# A nanobody against a Mytilus coruscus SGNH hydrolase-type protein

The target is an SGNH hydrolase-type esterase domain-containing protein from the mussel Mytilus coruscus, possibly just one domain of it.

Target sequence: MGLKDLESTIRKLLKYEKPPKYVVLHIAGNDLGETKVGYLRNEIKATLEKVHSYLPNSSIVWSQILPRTHWRYSESHDCMMTSRLRINSAIASFVLQHEGHYIKYPDILPNSTFLKEYGVHLTDLGNDIFLNNLQGALEMFICSGSSTYPDNFGSMHIS

Starting nanobody: QVQLVEYGGGSVQAGGYLRLSCVASGSIFNAPVMGWYRQAPGKERELVASITRSGSTNYADSVKGRFTISRDNAKNTVYLQMNSLKPEDTAVYYCAAHPGFNPNRRYWGQGTQVTVSS

The two are predicted to dock like this:
Amino acid sequence: MGLKDLESTIRKLLKYEKPPKYVVLHIAGNDLGETKVGYLRNEIKATLEKVHSYLPNSSIVWSQILPRTHWRYSESHDCMMTSRLRINSAIASFVLQHEGHYIKYPDILPNSTFLKEYGVHLTDLGNDIFLNNLQGALEMFICSGSSTYPDNFGSMHIS
Amino acid sequence: QVQLVEYGGGSVQAGGYLRLSCVASGSIFNAPVMGWYRQAPGKERELVASITRSGSTNYADSVKGRFTISRDNAKNTVYLQMNSLKPEDTAVYYCAAHPGFNPNRRYWGQGTQVTVSS
């Protein structure tokens, strides 16, 4: 899906629905390796800004690219996992610098417990964890105004 | 201190044109999105046009093809060229800066009146 497809989709939804309070962007996983990391990073940043220009009353949330065991444009899993981390880190820094929000999924690991046999799509358990993190993140952002989910490591214990 | 100042408002006959300018302090001009809004009496303030710092633009349907937003980074200025003006375009026009992806941190200029008469 290209940038024009995203624009068209947003315009269609805005004809019939009120803008959401939060827009979660979970994109670019299929684009990793197609272009150099620097180009993809800049395209994602521009996409986030463009979405904000269409939806100025919505808060922007970056949902990190998930780990995979299979990648569309490369068979070097270590290189692709490194590229994933570099993109996620760069976009997280960019979004947080601009008062956006960032969702991480630390419990989704690149193995058969969480990924189906083709290494891209989540298992039922993987999907449950993904959706639970998404729900928890939005609840936290709404209630506390925090920027990142899960929040800082200083809240690891709960009595 | 954040400061946005609008220039170029005035009265014009239908079919005419005006060019609005918004001069921003240096720190606010680097906002991800800058935009023009308008508010007619008794109505809510509405987005007219927005521009990202990379130059991508967005327009309300009611002004597409007639209005053009642009930016001059050397002058810290955002423009709204308004052509083929209609009486329905009569409003106070506000420049806005969106320094972040959080809508609660939006900054506004003082507004400039645009009046389009038949």

The site spans two helical stretches of the target, A46 to Y54 and F94 to H98, with the loops and short strand that follow them. Numbering is sequential along each chain and follows no antibody scheme. Every structure and effect here comes from computational prediction, and none is measured.

At the start, the binder's F101 in CDR3 sits among target L48, E49, H52, I60, F94, V95 and H98, making backbone hydrogen bonds to target I60 and H98. CDR1 and CDR2 lie mainly along the first helix. Each design edits the best binder so far, called the parent sequence.

## CDR2 and CDR3 across the two helices

The predicted effect of T52->E + F101->T is strongly unfavorable for binding. The binder no longer docks convincingly. Threonine probably cannot fill the space of the phenyl ring, and the new CDR2 glutamate would face target E49, a like charge. Either could be responsible.

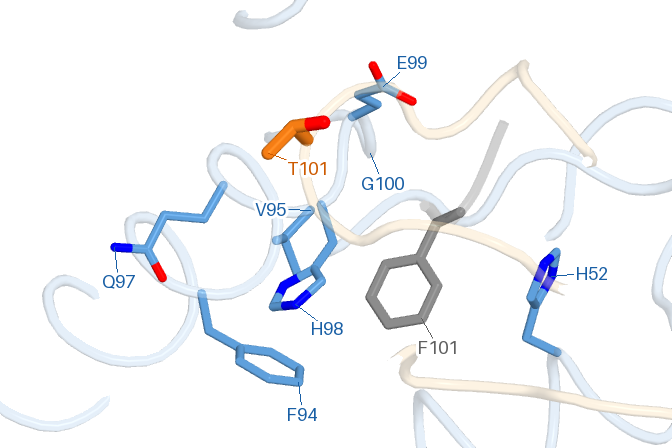
F101->T laid onto the parent's pose near target H52, F94, V95 and H98, with the old side chain gray, the new one orange and target residues blue. Each close-up shows one of several predicted models, with close polar atoms joined by dashes; the discussion ignores those that don't recur across predictions.

My read on N102->M + R105->T, both in CDR3, is probably a large loss in predicted affinity. In the parent, binder N102 only grazes the target, while R105 forms a salt bridge with target E99. Threonine cannot keep that bridge, but without a reliable complex I cannot separate its effect from the methionine's.

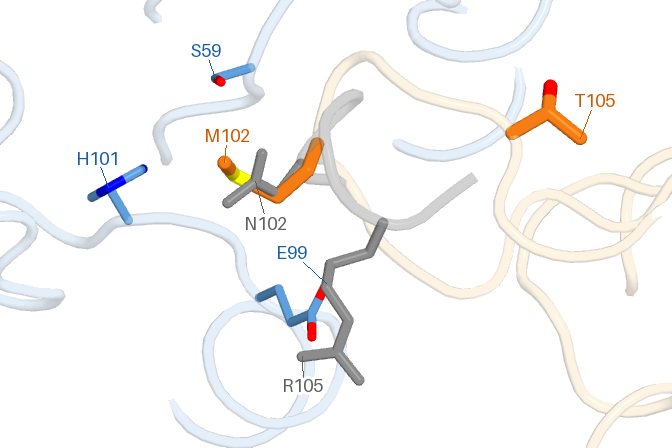
N102->M + R105->T beside target S59, E99 and H101.

Computationally, the binder carrying N58->L + N102->T binds more favorably than the parent sequence. Leucine in CDR2 keeps the contact with target Y54, and a nonpolar side chain may suit that ring better. Binder T102 makes only glancing contacts. The gain comes even though binder positions 50 and 58 lose their hydrogen bonds to the backbone of target S53. Both edits carry forward.

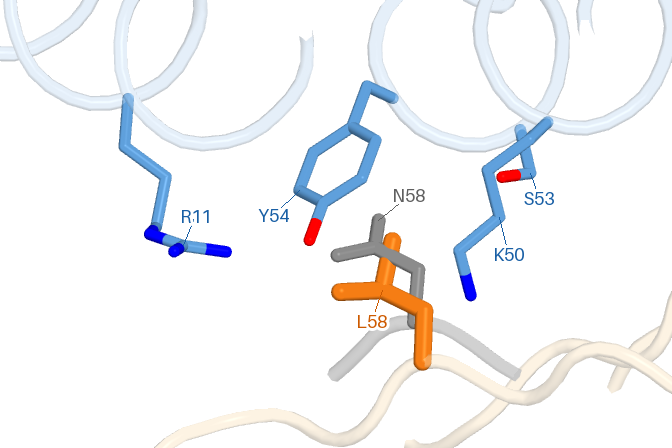
N58->L near target K50, S53 and Y54.

P99->V + R105->S, in CDR3, improves predicted binding. Valine gives up a backbone hydrogen bond to target H98, and serine replaces the salt bridge to target E99 with a hydrogen bond. Meanwhile binder T102 settles against target E99 and bonds to target S59, so the loop may be seating differently. The salt bridge appears dispensable, and both edits join the parent sequence.

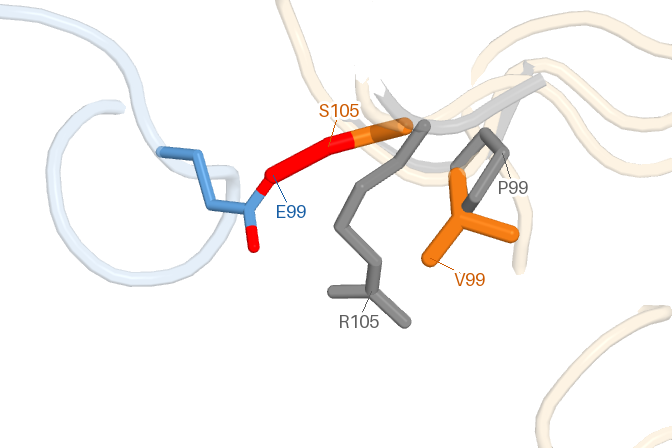
P99->V + R105->S around target E99.

## The central pocket and the first helix

Incorporating F101->V + R106->M is expected to reduce affinity sharply, and no dependable binding mode emerges. Valine is hydrophobic but much shorter than phenylalanine, while methionine cannot reproduce the arginine's hydrogen bond to target N57. Both designs that shrink F101 fare badly, which suggests the pocket needs a large side chain, though neither tests that alone.

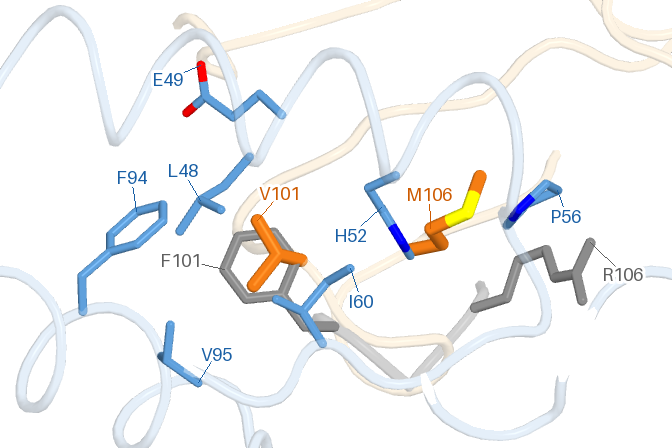
F101->V + R106->M with target L48, H52, P56, I60, F94 and V95.

With V33->I + L58->S + T102->L included, the binder is predicted to fall far short of the parent sequence. Its placement becomes uncertain, so I can reason only from the old contacts. Isoleucine may crowd CDR1 against target H52 and S53, serine offers target Y54 little surface, and leucine cannot make the threonine's hydrogen bond to target S59.

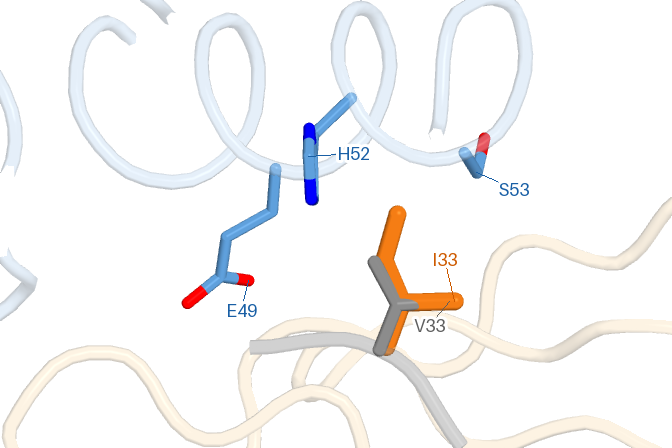
V33->I laid onto the parent's pose beside target E49, H52 and S53.

For L58->N + G100->L, the computed effect is strongly unfavorable for binding, with no well-defined complex. Asparagine at binder position 58 docks in the starting design, so suspicion falls on the CDR3 edit. Binder G100 makes a backbone hydrogen bond to target H52, and that close approach may depend on glycine's small size or flexibility.

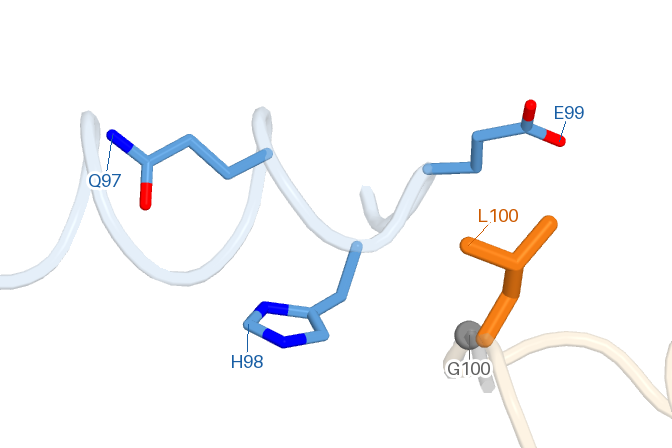
G100->L near target Q97, H98 and E99.

## CDR1 and CDR2 around target E49

I read P32->R + S105->Y as a probable large loss in modelled affinity. The parent's CDR1 proline rests against target E49 and H98, and its S105 bonds to target E99. Arginine might in principle pair with E49, but the binder finds no trustworthy position. Either bulky replacement may be hard to accommodate.

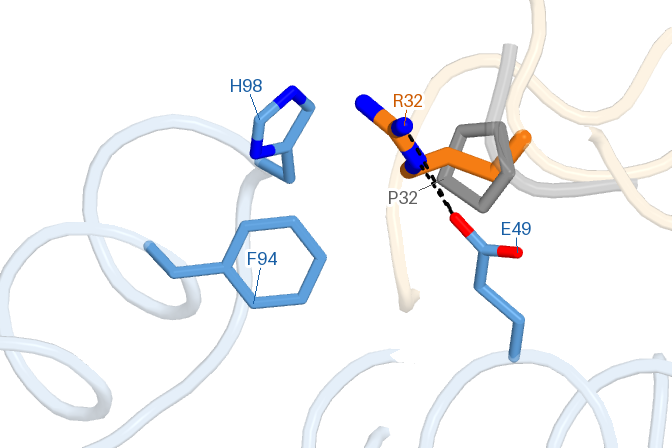
P32->R beside target E49, F94 and H98.

In the calculation, the binder carrying P32->L + L58->N + T102->N binds comparably to the parent sequence. Binder L32 keeps the proline's contacts and also reaches target F94. Binder N58 still meets target Y54, but N102 loses the hydrogen bond to target S59, and binder R53 loses its bond to target H98. Since two edits undo an earlier gain, the leucine may be compensating. The parent sequence stays as it is.

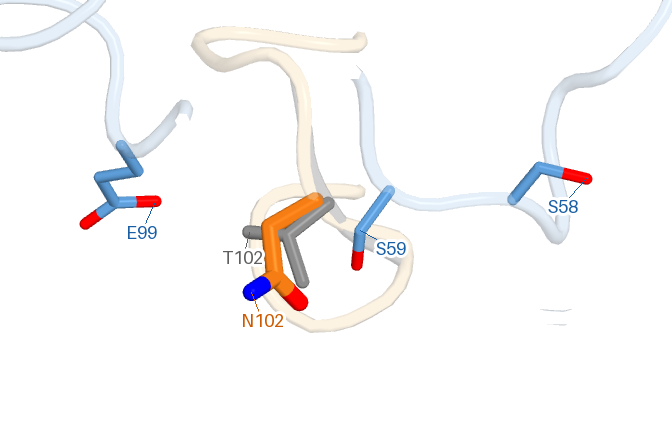
T102->N near target S58, S59 and E99.

S50->F + S54->D + S105->I greatly weakens predicted binding and leaves the docking unresolved. Both CDR2 serines only skim the first helix in the parent, but that need not mean there is room to spare. Phenylalanine adds bulk near target S53, and aspartate brings negative charge toward target E49. Isoleucine, in turn, removes the hydroxyl facing target E99.

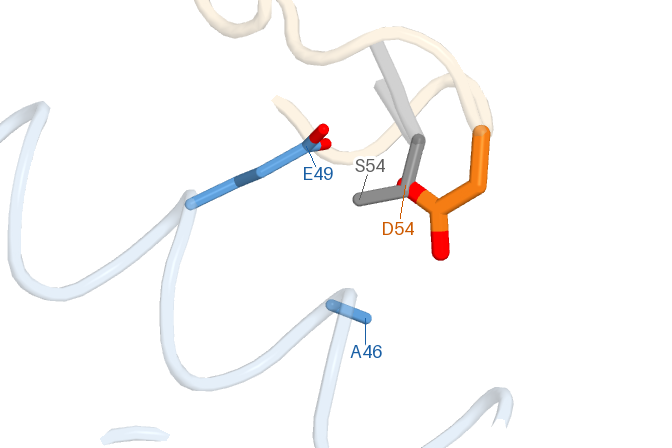
S54->D beside target A46 and E49.

Incorporating R53->S + V99->P + R106->L is predicted to reduce affinity. Binder S53 holds target E49 by a hydrogen bond in place of the salt bridge, helped by binder S54, and proline restores the backbone bond to target H98. However, L106 lets go of target N57, and binder T102 and S105 lose their hydrogen bonds. The cost may lie along this side of CDR3.

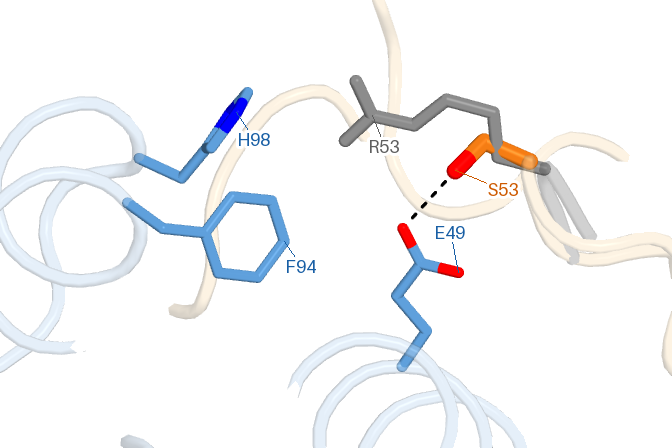
R53->S with target E49, F94 and H98.

## The first helix and its flanks

As long as T52->K + S54->F + L58->V is included, the binder is expected to underperform the parent sequence by a wide margin. No credible complex forms, although lysine could complement target E49, which the threonine touches. Two larger residues may crowd CDR2 against the helix, while valine has less reach toward target S53 and Y54.

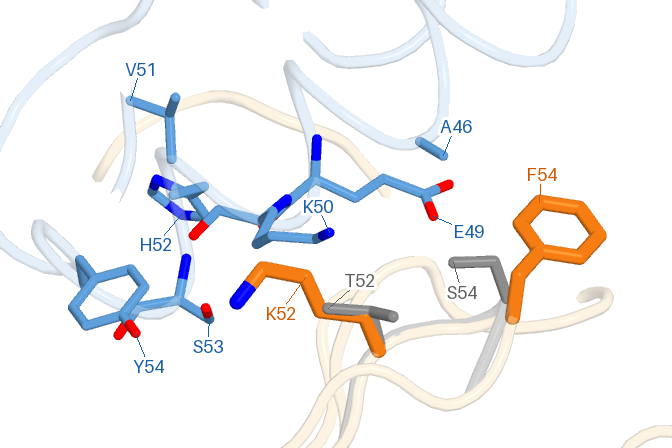
T52->K + S54->F laid onto the parent's pose along target A46, E49, K50 and S53.

The modelled effect of L58->Y + P103->L is unfavorable for binding. Tyrosine keeps target Y54 and reaches target R11, and binder S50 regains its bond to the backbone of target S53. In CDR3, however, leucine only brushes target N57, where proline lies against both N57 and S58, and binder F101 loses touch with target V95. The added contacts apparently do not repay a looser CDR3.

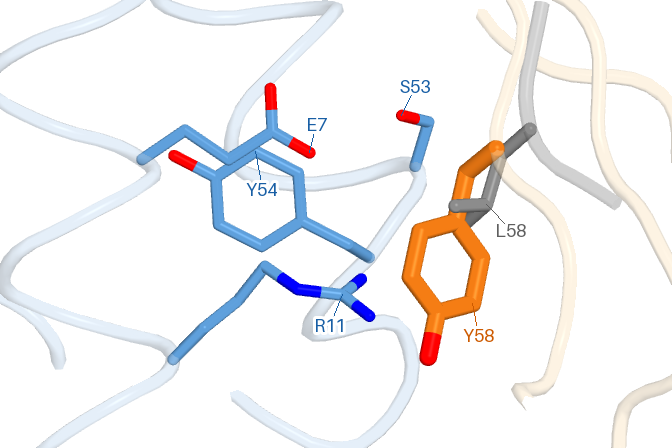
L58->Y among target E7, R11, S53 and Y54.

My read on A31->P + P32->L + R53->S is probably a gain in predicted affinity. Binder L32 again adds target F94 to its contacts, a good match of aliphatic and aromatic surfaces. Binder S53 hydrogen bonds to target E49 in place of the salt bridge. P31 makes no lasting contact, though it might stiffen CDR1. Binder T102 and S105 lose their hydrogen bonds here too, so those seem optional. No single edit can take the credit, and all three carry forward.

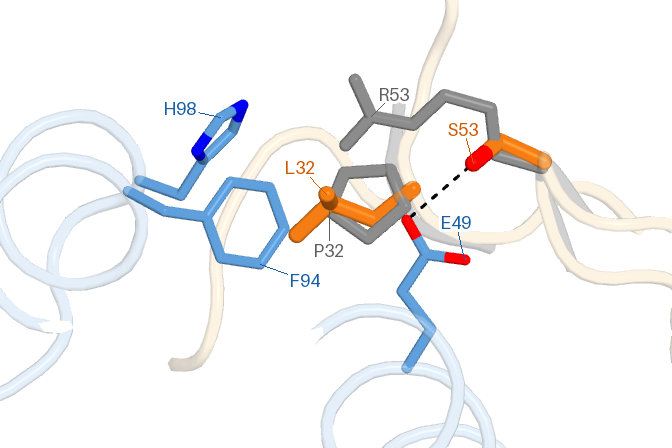
P32->L + R53->S beside target E49, F94 and H98.

Computationally, the binder carrying S56->Y + R106->F binds less favorably than the parent sequence. The CDR2 tyrosine keeps the contact with target K50 and adds hydrogen bonds to target E7, R11 and Y54. But F106 loses the bond to target N57, and binder L32 slips off target E49. Every design replacing R106 fares worse, which points to that arginine, although other edits always accompany its loss.

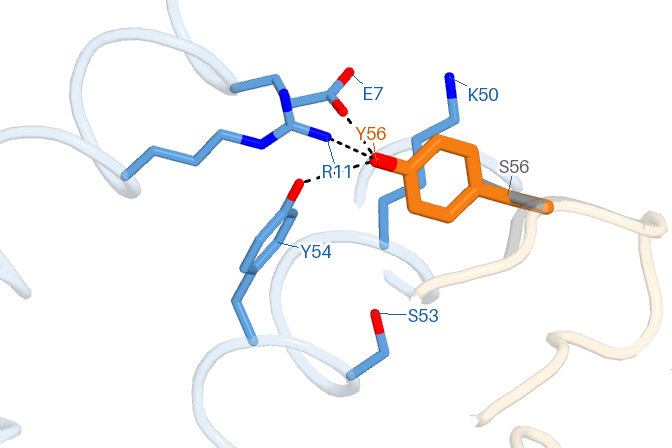
S56->Y among target E7, R11, K50 and Y54.

## The whole interface

The best design combines A31->P + P32->L + R53->S + N58->L + P99->V + N102->T + R105->S. It is predicted to bind far better than the start, with a confidently modelled interface.

Final sequence: QVQLVEYGGGSVQAGGYLRLSCVASGSIFNPLVMGWYRQAPGKERELVASITSSGSTLYADSVKGRFTISRDNAKNTVYLQMNSLKPEDTAVYYCAAHVGFTPNSRYWGQGTQVTVSS

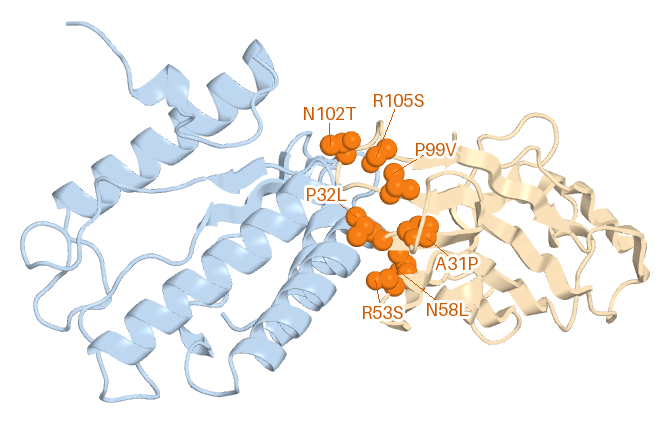
The final complex, with the target pale blue, the binder pale orange and side chains that differ from the start as orange spheres.

The predictions favor a binder anchored by CDR3: a large aromatic residue at 101 between the helices, glycine at 100 beside target H52, proline at 103 against target N57 and S58, and arginine at 106 bonding to target N57. Around that core they favor leucines at binder positions 32 and 58, meeting target F94 and Y54, and small polar CDR2 residues facing target E49 and K50. These preferences are inferred from edits made in groups.

The predictions disfavor designs that shrink F101, replace R106, put acidic residues near target E49, or add bulk at binder positions 50, 52, 54 and 100. Neither starting salt bridge appears necessary, and extra contacts at the rim do not help in designs where CDR3 loses its hold on the target's N57 loop.